The target is a ferroxidase from Hanseniaspora, possibly just one domain of it, and the binder is a 79-residue minibinder. All structures and changes in binding described here come from computation, and none is confirmed by measurement.

Target sequence: MMLKTFRLTSAKHLLNRTNYNNVIKSQFHVKPVYKNKISAATSGVSIPKHILNLNPDLYDKKANLFLEDLTDQLETLSEDDPSFISSVDSAQGVVEFDLENVGTYVINKQPPNKQIWLSSPISGPFRFDYDSIKDNWISLRDENLDLLDHLNKEIKESSNNKYNLDF

Starting binder sequence: GLTPEQRREARAITGKLFFMLRKMLQRLERLLRRLSEAGDDSAERAKLEARIKDVRPRLRALLKEMREFFAQVAEIAAQ

The binder meets the target with two helices. Near the target's N-terminus, binder A10, I13, F69, V73 and I76 gather around target F6, while binder L17 and M20 rest against target L14. Elsewhere, binder K23, R30, R33 and R34 on helix 1 and K47, R51 and R58 on helix 2 form salt bridges along an acidic target helix bearing E68, D69, D72, E75, E79 and D80. Each mutant carries replacements in the binder and is compared with the incumbent, the best design so far, which begins as this one.

Should I expect M20L+R58Y to leave binding intact, or change it?

Prediction: Change it, much for the worse. In the incumbent, M20 on helix 1 touches target L14, and R58 on helix 2 pairs with target E79 and D80. The mutant has no reliable pose. Tyrosine cannot supply arginine's charge, a plausible cause, though the branched leucine may also fit poorly.

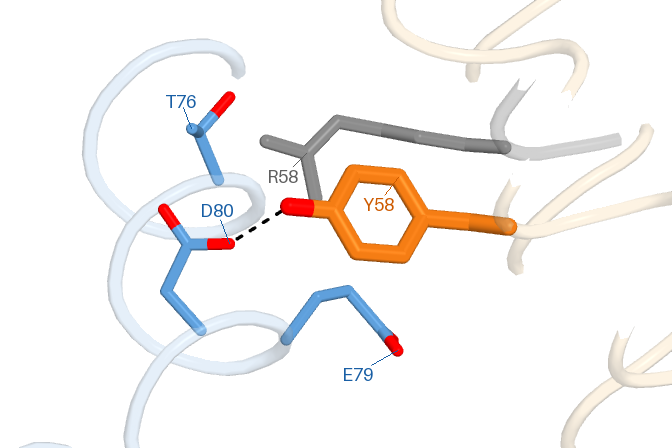
R58Y near target T76, E79 and D80, with the old side chain gray, the new one orange and target residues blue. The close-ups each come from a single predicted structure, whose polar contacts are dashed; the text follows the consensus of the predictions, so the two can differ.

How does R58M+E65Q stack up against the incumbent on binding?

Prediction: Far behind it. Both replacements neutralize helix 2 residues: R58, which pairs with target acids, and E65, which hydrogen-bonds to target S10. No dependable complex emerges. A second setback involving R58 suggests that its charge matters, without proving it.

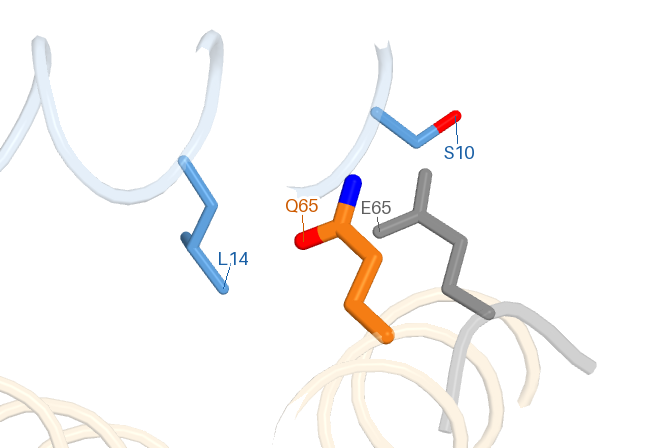
E65Q beside target S10 and L14.

Does A12E+M24F bind the target more tightly than the incumbent?

Prediction: Yes, it binds more tightly. Both positions lie on helix 1, and neither alanine nor glutamate at 12 keeps a steady contact. M24 only grazes target E79, whereas F24 packs against it, perhaps covering the carbon portion of that side chain. This is the more visible explanation, although A12E may contribute. The mutant becomes the incumbent.

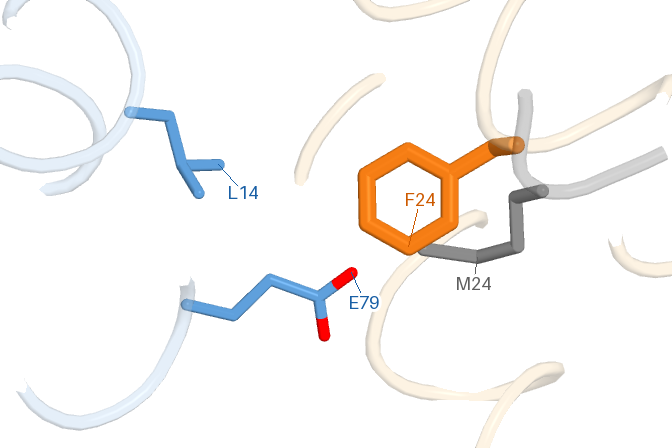
M24F with target L14 and E79.

What is your best estimate: does R27M+K47R strengthen, weaken or preserve binding?

Prediction: Weakens it greatly, by this estimate. R27 on helix 1 bridges to target E75 and E79 and hydrogen-bonds to T76, while K47 on helix 2 pairs with target D69. The mutant cannot be placed with confidence. Since K47R retains its charge, the nonpolar methionine is the likelier problem.

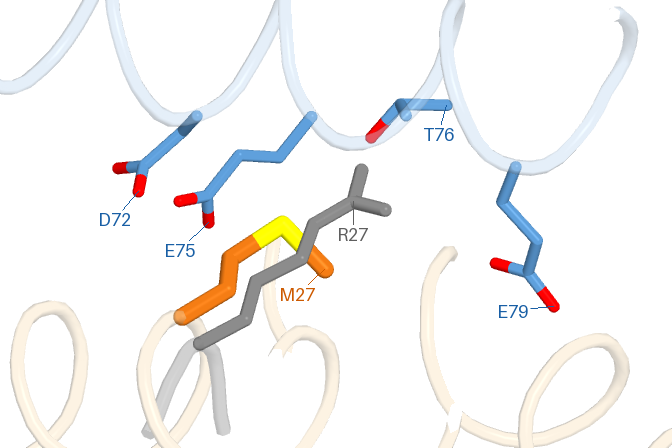
R27M among target D72, E75, T76 and E79.

Tighter or looser binding after E5L+K23F?

Prediction: Much looser. E5, early in helix 1, has no lasting contact, but K23 pairs with target E75 and hydrogen-bonds to the backbone of target V88. Phenylalanine can do neither, which may be why no clear binding arrangement appears.

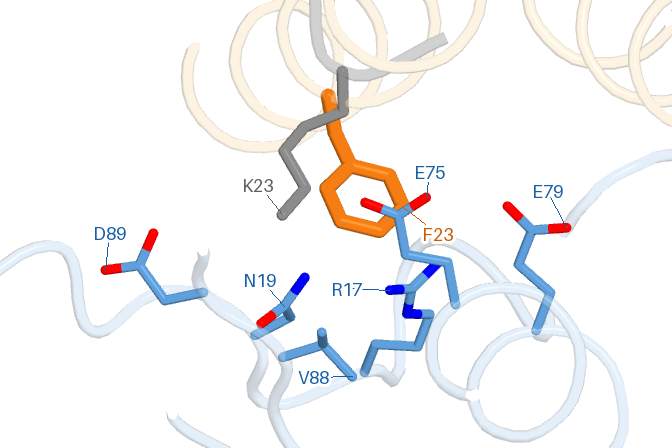
K23F near target E75, V88 and D89.

Is F19W+R27Y likely to harm binding?

Prediction: Yes, likely very harmful. On helix 1, F19 leans on target Y20 and R27 engages the acidic helix. The mutant's position is uncertain. Tryptophan may be too bulky, and tyrosine, like methionine before it, removes a positive charge facing target acids.

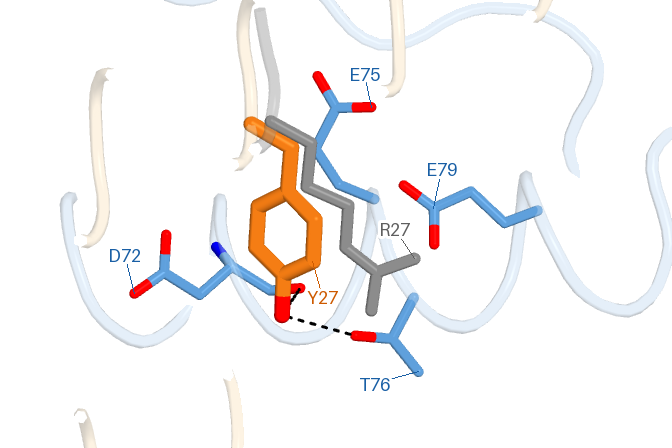
R27Y with target D72, E75, T76 and E79.

Should I expect M20R+R51W to leave binding intact, or change it?

Prediction: Change it, for the better. On helix 1, M20 packs against target L14 and L15; R20 instead lies against target H13 and pairs with E79. On helix 2, R51 bridges to target D69 and D72; W51 packs against both and also reaches Q73 and F167. The binder shifts, and its R27 and R58 lose their bridges to target E79. A broad ring and a relocated charge apparently outweigh the losses, though their shares cannot be separated. This mutant is the new incumbent.

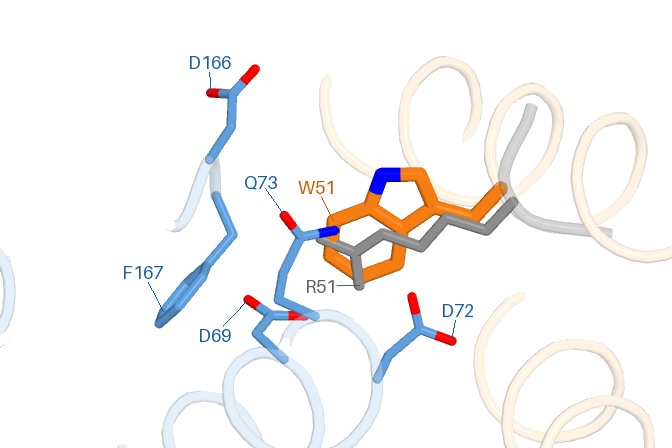
R51W with target D69, D72, Q73, D166 and F167.

How does L31N+W51R stack up against the incumbent on binding?

Prediction: Far behind it. L31 on helix 1 merely brushes target D72, while W51 covers a broad patch. No trustworthy pose results. Arginine at 51 allows a pose in earlier designs, so either the ring matters more alongside R20 or the polar asparagine unsettles the binder's helix.

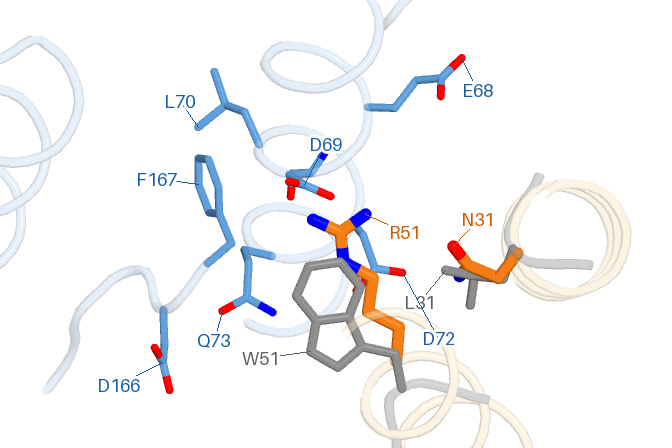
W51R and L31N, with the mutant laid onto the earlier design's pose, near target D69, D72, Q73 and F167.

Does E9D+R33K bind the target more tightly than the incumbent?

Prediction: No; binding is far weaker. Both helix 1 replacements keep their charge but shorten the side chain. E9 packs against target L3 and F6, whereas D9 only skims F6. K33 fails to hold R33's bridge to target E68. Binder Q6 gains contact with target F6, but binder R27 loses target E75, and binder R30 stops packing against target E68. Reach seems to matter as well as charge.

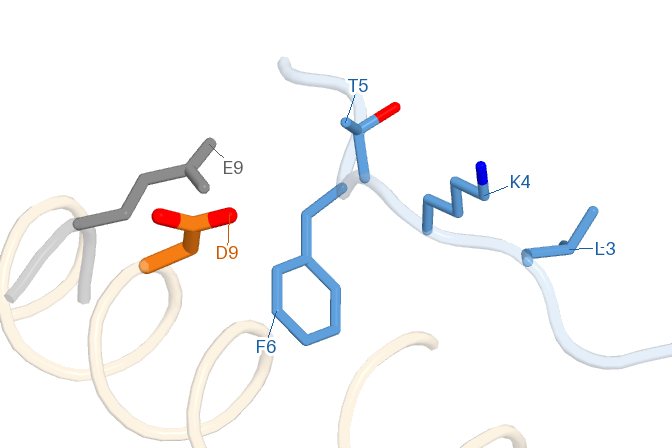
E9D beside target L3, K4, T5 and F6.

What is your best estimate: does R20A+R30Y strengthen, weaken or preserve binding?

Prediction: Weakens it sharply, by this estimate. R20 pairs with target E79, and R30, further along helix 1, bridges to target D72 and E75 while resting on E68. The mutant finds no convincing placement, plausibly because neither new residue can pair with an acid.

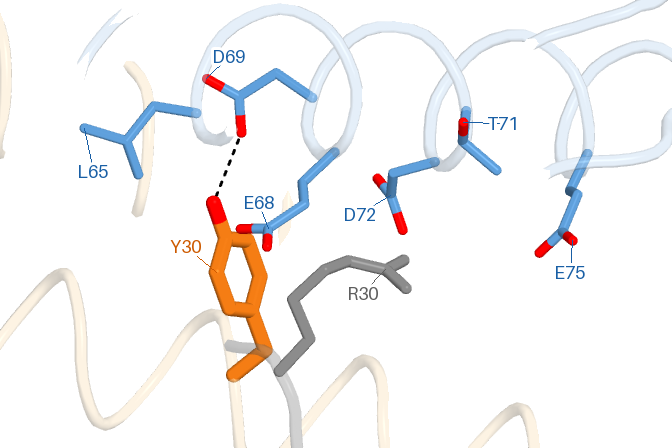
R30Y among target E68, D69, D72 and E75.

Tighter or looser binding after K23H+E65K?

Prediction: Much looser. H23, shorter than lysine and usually neutral, touches target E75 but loses the salt bridge and the bond to target V88. K65 gives up E65's hydrogen bond to the target S10 backbone and only grazes F6. The binder moves, its K16 and R20 meeting target L15 and L14 respectively, and its V73 leaving target F6. The new packing seems a poor substitute for the polar anchors.

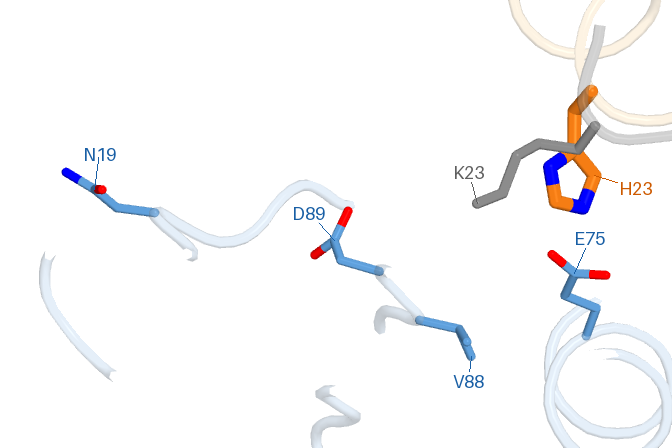
K23H near target N19, E75, V88 and D89.

Is I13W+K47Y likely to harm binding?

Prediction: Yes, likely severely harmful. I13 on helix 1 nestles among target L3, F6 and L14, and K47 pairs with target D69. How the mutant sits is unresolved. Tryptophan may overcrowd the hydrophobic cluster, and tyrosine cannot keep the salt bridge.

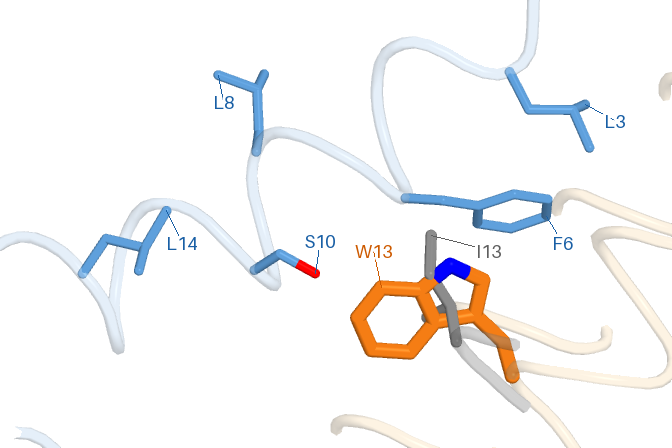
I13W among target L3, F6, L8 and L14.

Should I expect F24L+W51Y to leave binding intact, or change it?

Prediction: Change it, greatly for the worse. L24 still packs against target E79, as F24 does. Y51, however, keeps only target D72, losing tryptophan's contacts with D69, Q73 and F167. Binder R30 also loses its packing on target E68 and its bridge to D72. The smaller ring at 51 is the stronger suspect, though F24L is not cleared.

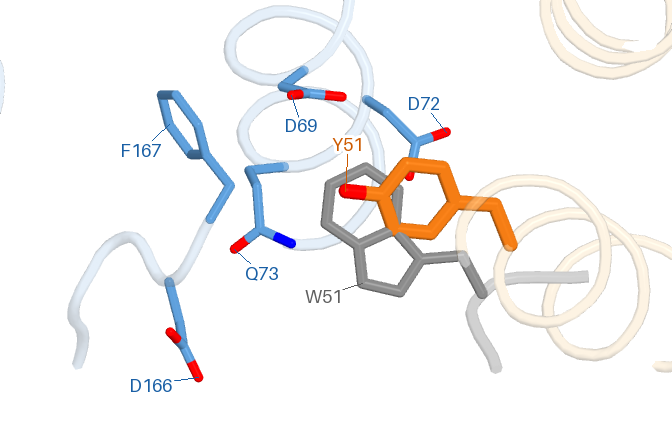
W51Y with target D69, D72, Q73 and F167.

How does I13L+R30L stack up against the incumbent on binding?

Prediction: Behind it. The binder shifts, and L13 touches target L15 in place of L3, F6 and L14. L30 keeps the packing against target E68 but cannot bridge to D72 or E75, and binder R27 loses its own bridge to target E75. Leucine seems to replace neither isoleucine's shape nor arginine's charge.

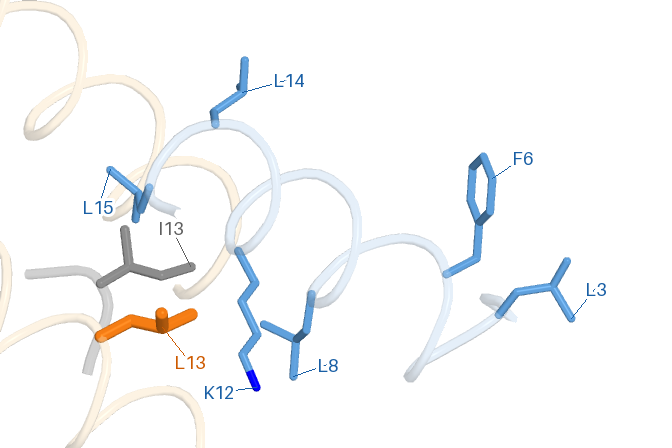
I13L near target L3, F6, L14 and L15.

Does R20Q+R30E bind the target more tightly than the incumbent?

Prediction: No; binding is much weaker. The mutant lacks a credible pose. Glutamine removes the charge that pairs with target E79, and glutamate at 30 would face target E68, D72 and E75, where repulsion is likely.

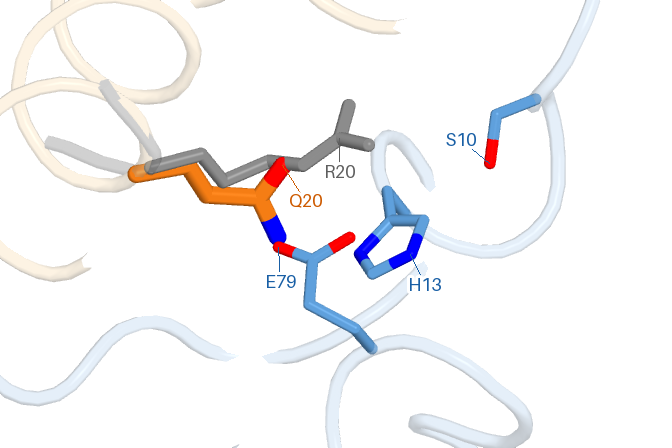
R20Q, with the mutant laid onto the earlier design's pose, near target S10, H13 and E79.

What is your best estimate: does R20F+R34K strengthen, weaken or preserve binding?

Prediction: Weakens it substantially, by this estimate. R34 on helix 1 rests against target L65 and bridges to E68 and D69, and R20 holds target E79. No well-defined complex appears. Phenylalanine cannot form a salt bridge, and lysine may not span neighboring acids as arginine's broad tip does.

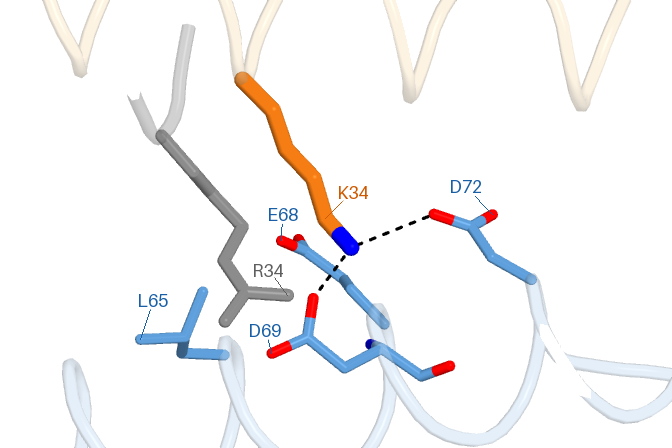
R34K with target L65, E68, D69 and D72.

Tighter or looser binding after A10L+E12F?

Prediction: Neither, really. On helix 1, A10 packs against target F6, which the larger L10 hardly reaches. F12 meets target L3, L14 and Y20, where E12 has no steady partner. A gain and a loss may cancel, or both may be minor. The incumbent stays.

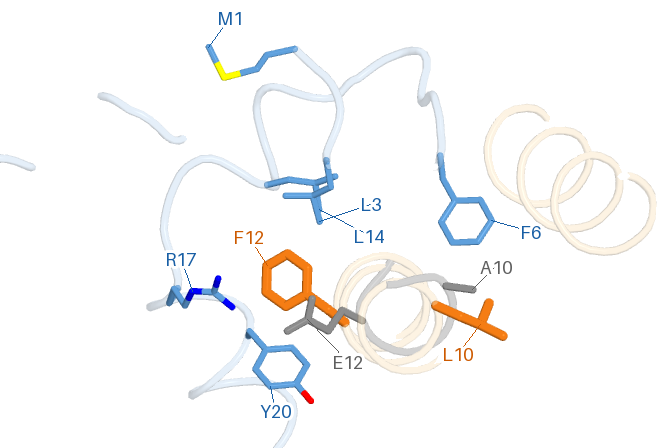
E12F and A10L near target L3, F6, L14 and Y20.

Is G15R+K16E likely to harm binding?

Prediction: Yes, likely harmful. Position 15 on helix 1 stays marginal, with glycine grazing target Y20 and arginine grazing L14. K16 hydrogen-bonds to the target L14 backbone, whereas E16 bonds to and packs against target S10. Binder R34 gains a bridge to target D72. These exchanges do not clearly explain the decline.

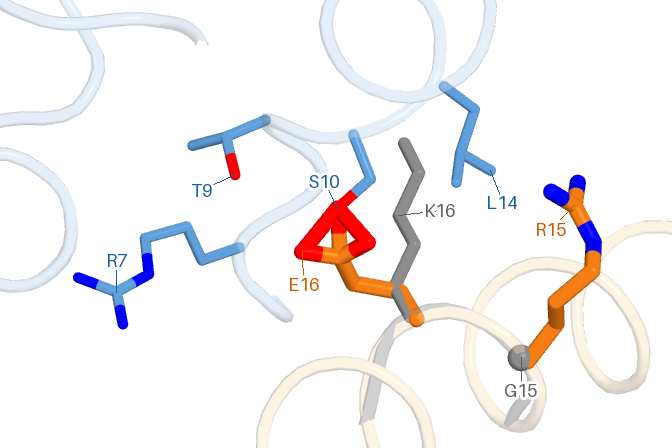
K16E and G15R, with the old binder laid onto the new pose, near target R7, T9, S10 and L14.

The best design overall carries A12E+M20R+M24F+R51W. It has a confidently modelled interface and is predicted to bind far better than the starting design.

Final binder sequence: GLTPEQRREAREITGKLFFRLRKFLQRLERLLRRLSEAGDDSAERAKLEAWIKDVRPRLRALLKEMREFFAQVAEIAAQ

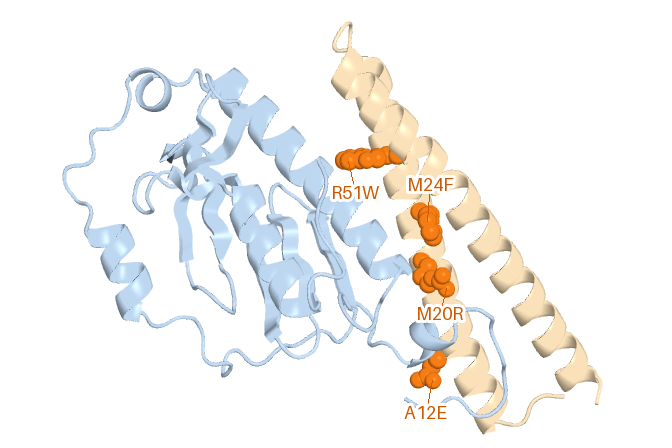
The whole final complex, with the target pale blue, the binder pale orange and the side chains that differ from the start as orange spheres.

Because every mutant pairs two replacements, what this target wants at any single position remains an inference. Along its acidic helix, the predictions favor long, positive binder side chains: arginine at 20, 27, 30, 33, 34 and 58, and lysine at 23 and 47. They also favor aromatic packing there, with binder F24 against target E79 and binder W51 spanning target D69, D72, Q73 and F167. Position 51 suggests that a salt bridge can be traded for a ring that covers enough surface.

Near the target's N-terminus, the predictions favor a close hydrophobic fit around F6, supplied by binder A10, I13, F69, V73 and I76, with the full length of binder E9 alongside. Binder K16, E65 and Q72 add hydrogen bonds to the target backbone. Binder position 12 appears tolerant.

The predictions argue against neutralizing or reversing the remaining positive charges, shortening side chains that must reach a partner, changing the shape at binder position 13, or shrinking the ring at 51.